Substitutions in a minibinder against Rhizobium immunity protein 8

Target, immunity protein 8 of a Rhizobium polymorphic toxin system: MVDTAHGIARRMIKLQISNIVAPDLPGDTWAIDLDAADGHEILDSHSVSFQIQFDVGPADRDWAEHFFVHVITPDGRGARGQKRKFVVLHEYSVSNLKQSLQTAVSACEKEDWEHSLVALRRRFLWEWDMPNG

Starting binder, 93 residues: GPEDLKKLTAEEFKEFRERVFKEMKGLSNFESSKKGLEALVKFRKVHPVLKKDFNKIHEYILRVRKAGTQEEKEEAIEKFLDVMEEVWRKDMQ

In silico complex, binder last:
């Protein structure tokens, strides 16, 4: 985001989401391509609860960090009782997931990676914040 | 944090590769693909994996999931592990 209203450009880094997978969902569409018209099919799109893993990093770098989040709808049954981070969708579709994830990640774009990572860690479970397993 | 983990030595990587191959080949295609993704998560804690390498790894894991024969499955596993070995080798330079 760049604030030009005061004649001073403040530049936030641009973050990129990639490599989204939902390893516990069945079928061969477990990899979720946010840009494809074809989403994996979920029979009851108003009642979902599943984990995704994905990468986020600066768009101009060739590296990224790995995150987890649980995707749910209000009617979907809750995640297990462990501490979880959530993305809540009114109804599941690849389009709705794309919009929600991009909005959330864009809100984490700060002046550099370190500040962006702090913001990302509040919304998503960073792999290095996980309990040892 | 990342500072608590050490990069794999050549012997440790060899053992990791052999163990992952043995485990994956003996599982159903579905469970094998999940084991491969699990192995990737563990590996990337100590070795940086670039975006281009993720693309290759994910493609081979998908081939494991879709394999029509055991031979196709084992070949996909070998290729998956070949990418991880190349990542490991580059990181160790």
């Amino acid at each position: 985001m760049v604030d030009t209203a005061h004649g001073i450009a403040r530049r936030m880094i641009k973050l990129q989401i990639s490599n989204i997978v939902a390893p516990d969902l069945p079928g061969d569409t477990w990899a979720i391509d946010l840009d494809a018209a074809d989403g994996h099919e979920i029979l009851d799109s108003h009642s979902v609860s599943f984990q995704i893993q994905f990468d986020v990093g600066p768009a101009d770098r060739d590296w990224a960090e790995h995150f987890f989040v649980h995707v749910i709808t209000p009617d979907g049954r809750g995640a297990r009782g462990q501490k979880r981070k959530f993305v809540v969708l009114h109804e599941y579709s690849v389009s709705n997931l794309k919009q929600s994830l991009q909005t959330a990640v864009s809100a984490c774009e700060k002046e550099d990676w370190e500040h962006s990572l702090v913001a990302l860690r509040r919304r998503f479970l960073w792999e290095w914040d996980m309990p040892n397993g | 944090g990342p500072e608590d983990l050490k990069k794999l030595t050549a012997e440790e990587f060899k053992e990791f590769r052999e163990r992952v191959f043995k485990e994956m080949k003996g599982l159903s295609n579905f469970e094998s693909s999940k084991k491969g993704l699990e192995a990737l998560v563990k590996f990337r804690k100590v070795h940086p994996v670039l975006k281009k390498d993720f693309n290759k790894i994910h493609e081979y894991i998908l081939r494991v999931r879709k394999a029509g024969t055991q031979e196709e499955k084992e070949e996909a596993i070998e290729k998956f592990l070949d990418v991880m070995e190349e990542v490991w080798r580059k990181d160790m330079q």

The site lay mostly on target loops. One stretch carried N19, V21, P23, D24, D28 and W30, and another ran from A59 to A64. Strand residues including Q16, Q53, D55 and H66 also contributed, as did W126, E127 and W128 near the target's C terminus. The structures and all effects on binding described here were computed, and nothing was tested in the laboratory. Each variant was compared with the parent sequence, meaning the best design up to that point, and every substitution was in the binder.

1. L5F+K51E+N55H scored below the parent sequence. It put an aromatic ring in the N-terminal loop and, on helix 3, reversed a charge and exchanged an amide for an imidazole. Neither this variant nor the starting binder could be placed reliably on the target, so contacts could not explain the loss.

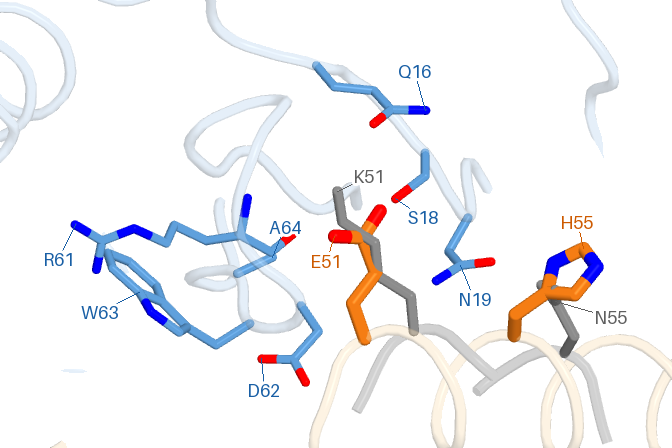
K51E and N55H with target Q16, N19, D62 and W63, showing old side chains in gray, new ones in orange and target residues in blue. These views use one predicted model apiece and draw its polar contacts as dashes; some don't hold up in repeat predictions, and the text doesn't count them.

2. P2F+R44L+L50R gave a predicted loss. Helix 2 gave up an arginine, the loop after it gained one, and a proline near the N terminus became aromatic. The binding mode remained uncertain, and the three effects could not be separated.

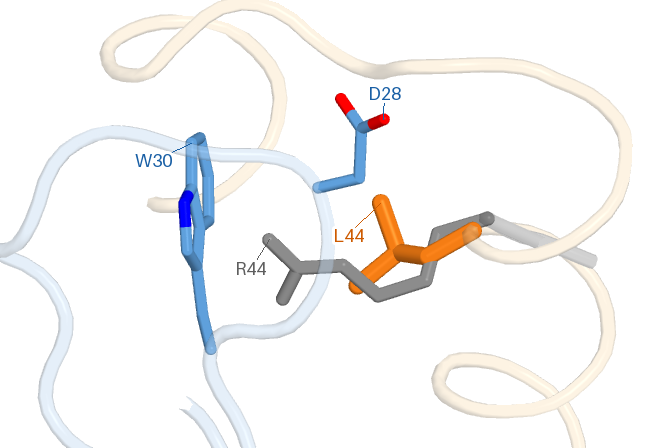
R44L with target D28 and W30, the old binder overlaid on the new pose.

3. With K45T, predicted affinity was lower. A long, positive side chain on helix 2 became short, neutral and β-branched. Losing charge against an acidic site or weakening the helix might have mattered, but no dependable pose supported either reading.

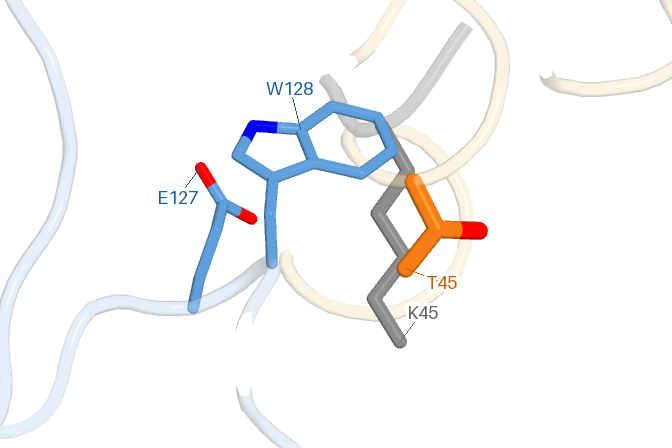
K45T with target E127 and W128.

4. R44N scored below the parent sequence. As a lone substitution, it suggested that this helix 2 position benefited from arginine's reach or charge, both of which asparagine lacks. Its partners on the target could not be assigned.

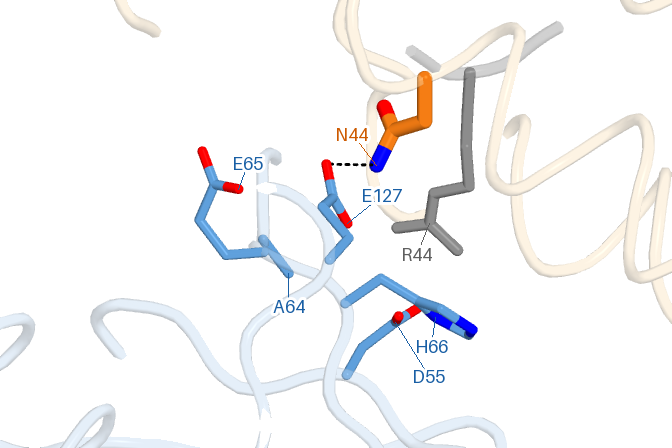
R44N with target D55, A64, H66 and E127.

5. F30K+L50S+D91E brought a predicted loss. Hydrophobic side chains on helix 2 and the following loop became polar, while an acidic one on helix 4 lengthened. Less nonpolar surface was available for packing, although the complex was too uncertain to establish that as the cause.

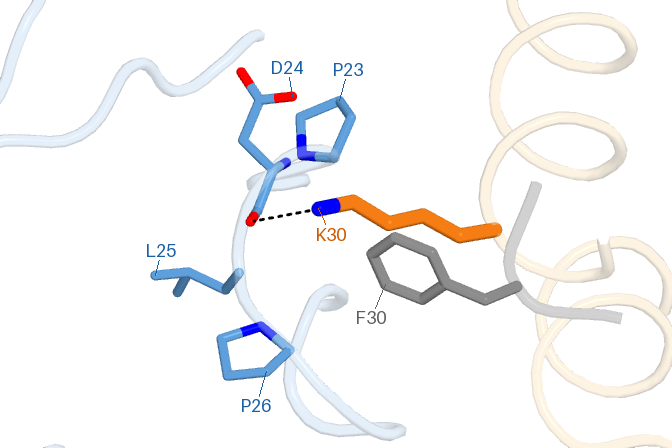
F30K with target P23, D24, L25 and P26.

6. For L37G+R44M+K66A, predicted affinity was lower. The variant removed two positive charges and put a flexible glycine into helix 2. Any of these could have been costly, and the binder's placement stayed unresolved.

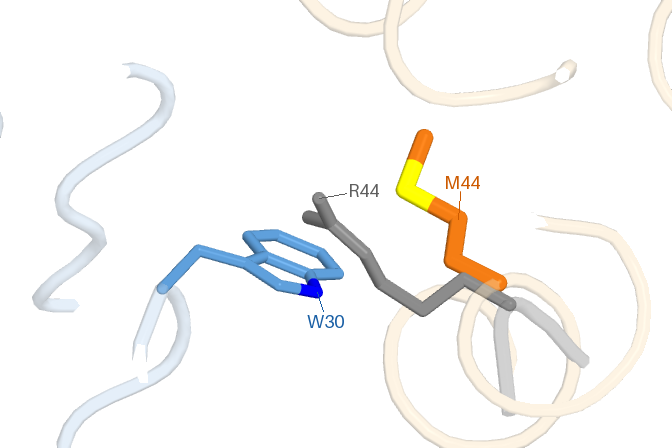
R44M with target W30, the old binder superimposed on the new pose.

7. L50P+I57M scored below the parent sequence. Proline restricted the loop between helices 2 and 3, and methionine replaced a branched side chain on helix 3. There were no trustworthy contacts to compare.

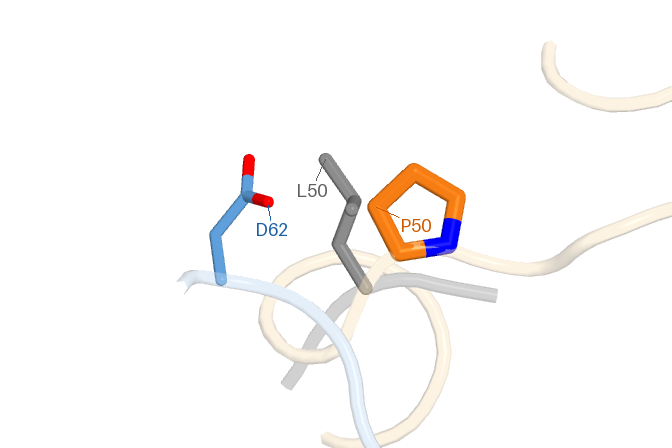
L50P with target D62.

8. L37N+V41Y+R44Y gave a predicted loss. Helix 2 took on two bulky rings and a polar amide, still without a well-defined pose. Every variant lacking R44 had so far fared poorly, though only R44N isolated that position. The starting binder remained the parent sequence.

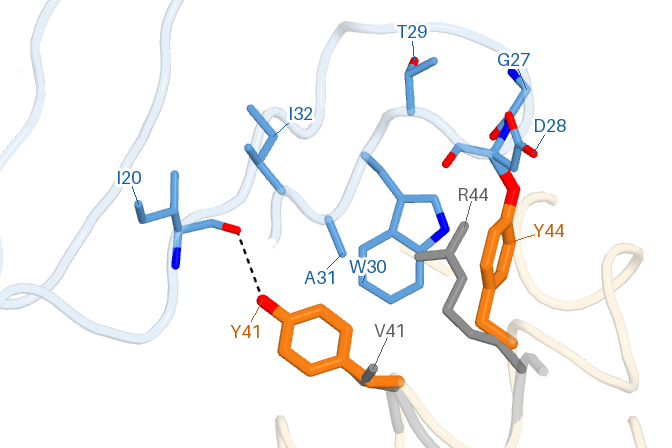
R44Y and V41Y with target I20, D28, W30 and I32, the old binder overlaid on the new pose.

9. L62G gave a predicted gain and was carried forward. The binder now had an interpretable pose, in which G62 on helix 3 only grazed target W30 while its neighbours I61 and R65 rested against that ring. Removing leucine may have made room for the tryptophan, but the uncertain earlier pose left no way to confirm a clash.

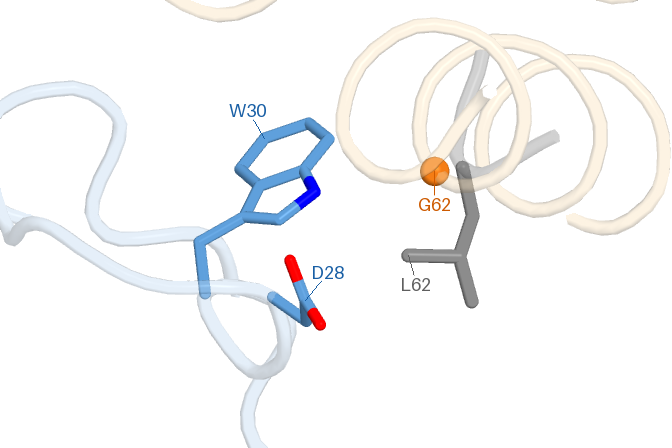
L62G with target D28 and W30.

10. H58T+I61S+R65N scored far below the parent sequence. In the parent, binder H58 lay against target N19 and V21, and binder I61 and R65 against W30. R65 also hydrogen-bonded to the target backbone at P23, L25 and G27. With three small polar replacements, the binder could no longer be positioned reliably. This face of helix 3 probably served as an anchor, although each residue's share was unknown.

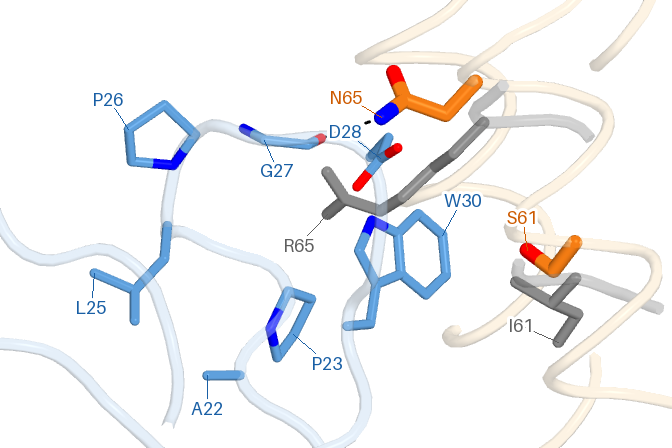
R65N and I61S with target P23, L25, G27 and W30.

11. F54L+H58Y produced a large predicted gain and became the parent sequence. Binder F54 had pressed against target N19 and D55, which the smaller L54 only brushed. Y58 kept histidine's contacts with target N19 and V21 and also reached W30. Elsewhere, binder L37 moved from target V21 to W30, R44 gained a hydrogen bond to the backbone of target A64, and K51 met target W63. Less bulk at 54 may have let the binder seat better, or the larger ring at 58 may have helped; this variant could not distinguish them.

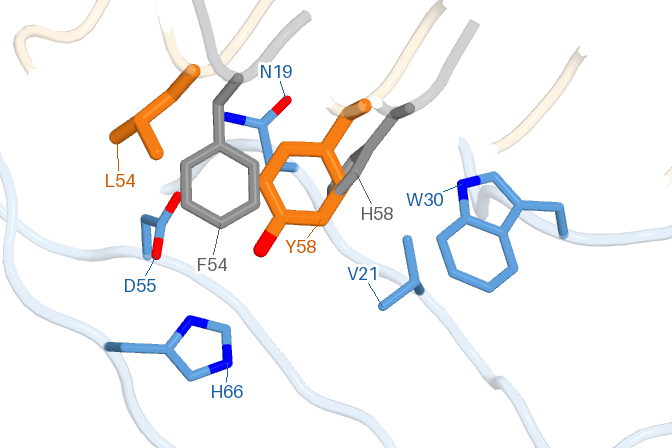
H58Y and F54L with target N19, V21, W30 and D55.

12. D4R+F16M+Y58H scored above the parent sequence, and all three substitutions were kept. In the N-terminal loop, D4 had lacked a consistent partner, whereas R4 lay against target W128, a contact that binder L5 gave up. Arginine's flat, positive end generally suits an aromatic ring. Position 16 on helix 1 made no lasting target contact before or after. The restored H58 touched target N19 but lost V21 and W30. Tyrosine was therefore dispensable in this background, though the gain could not be assigned to any one substitution.

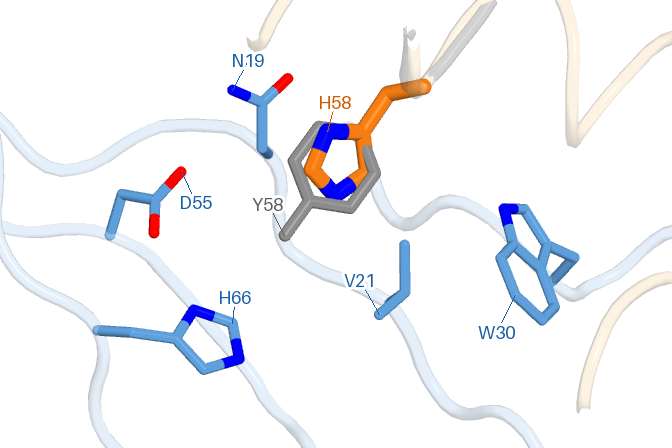
Y58H with target N19, V21 and W30.

13. With R44L, predicted affinity was far lower. Binder R44 had formed a salt bridge with target D55, hydrogen-bonded to H66 and the A64 backbone, and leaned on H66. Leucine kept none of this. The pose shifted, separating binder S33 from target W30 and binder K45 from target E127. Together with R44N, this suggested a need for a long, positive hydrogen-bond donor that neither a short amide nor a hydrocarbon could meet.

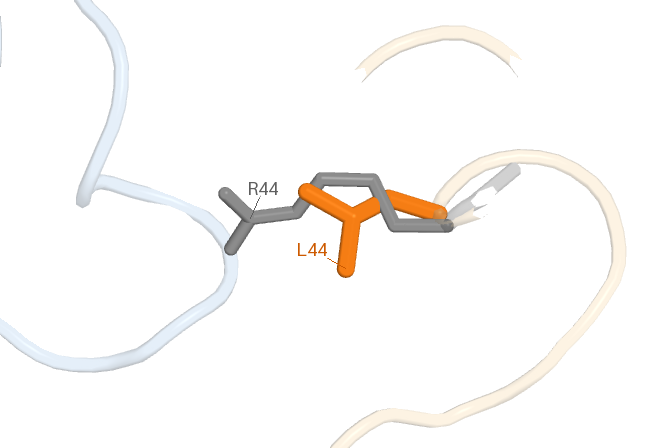
R44L with the old binder overlaid on the new pose and no target residue near enough to draw.

14. S33I+L50P led to a predicted loss. On helix 2, I33 contacted target W30 as serine had, while P50 in the loop kept little of leucine's packing against target D62. Binder L37 lost target W30 and Q53, and binder R4 lost W128. Crowding near W30 and a stiffened loop were both plausible causes, but neither substitution was tested alone.

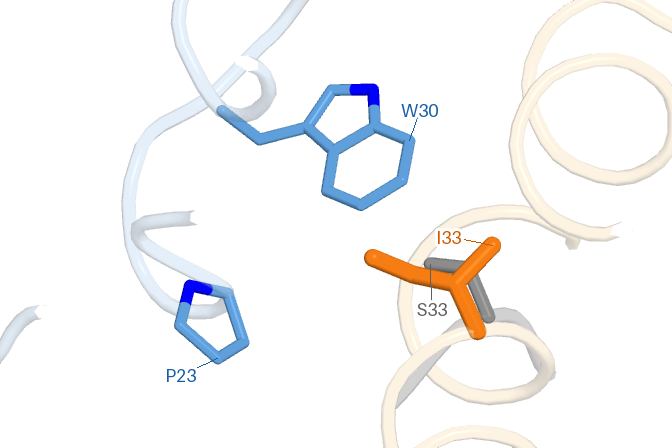
S33I with target P23 and W30.

15. L50F scored below the parent sequence. The ring retained the contact with target D62 and added W63, yet binder K51 lost its packing against target A64, and binder R4 came away from W128. The extra bulk may have disturbed the surrounding fit enough to outweigh the new contact. Arginine, serine and proline at this position had also appeared in losing variants, though always with other substitutions.

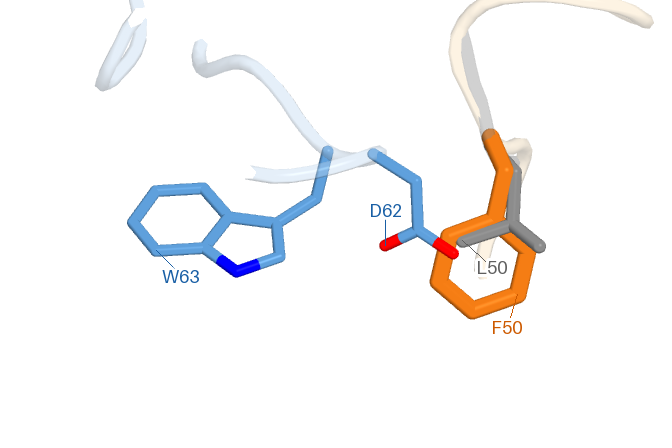
L50F with target D62 and W63.

16. K42N+K51Y caused a large predicted loss. On helix 2, K42 had only skimmed target G133, and N42 had no stable partner. On helix 3, Y51 preserved the main-chain hydrogen bond with target D62 and the packing along D62, W63 and A64, but lost lysine's hydrogen bonds to Q16 and the backbone of P58 and R61. Binder R4 also lost target W128, and K45 its hydrogen bond to target E127. The missing amino group of K51 seemed the likelier cause, although K42N could have contributed.

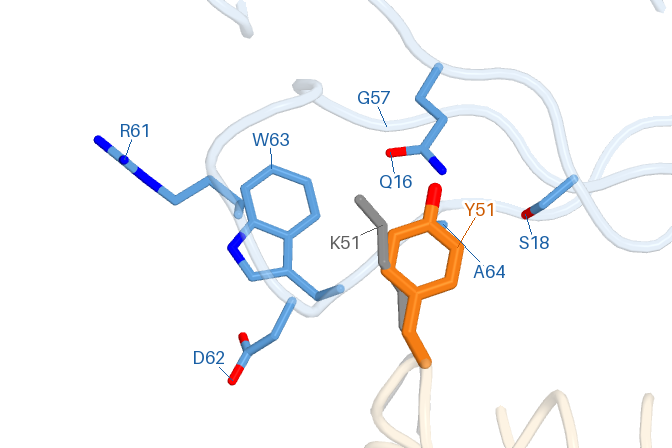
K51Y with target Q16, R61, D62, W63 and A64.

The best design overall was variant 12, which differed from the start by D4R+F16M+F54L+L62G. Its predicted affinity was far higher than the starting binder's, and its interface was modelled with confidence.

Final sequence: GPERLKKLTAEEFKEMRERVFKEMKGLSNFESSKKGLEALVKFRKVHPVLKKDLNKIHEYIGRVRKAGTQEEKEEAIEKFLDVMEEVWRKDMQ

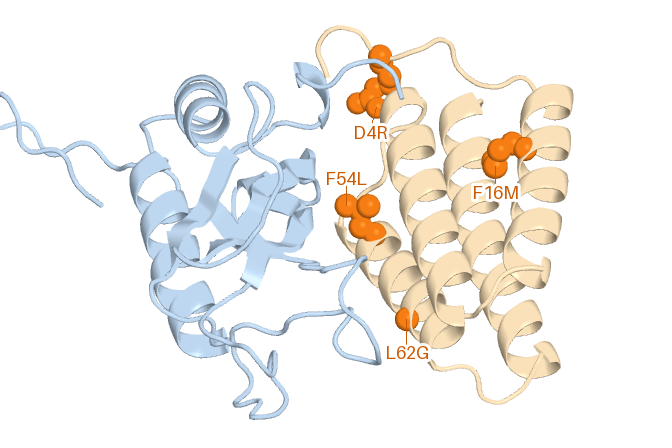
The whole final complex, with the target in pale blue, the binder in pale orange and side chains that differ from the start as orange spheres.

Against this target, the predictions favored long, positive side chains that could donate hydrogen bonds, often to the backbone of target loops. Binder R44, engaging target D55, A64 and H66, had the clearest support because it was replaced on its own. Binder K51 reached target Q16, P58 and R61, and binder R65 reached P23, L25 and G27, though the evidence for both came from combined substitutions. At binder position 45, beside target E127 and W128, lysine was preferred to threonine.

Around target W30, the favored arrangement combined packing from binder S33, L37, I61 and R65 with glycine in place of leucine at 62. The best design also had leucine at 50 against target D62 and histidine at 58 against target N19. Its L54, M16 and R4 arrived in improved variants, but their separate contributions remained unresolved. The predictions argued against trading the basic anchors for short polar or hydrophobic residues, trimming positions 58, 61 and 65 together, or enlarging leucine 50 to phenylalanine, even though the ring touched more of the target.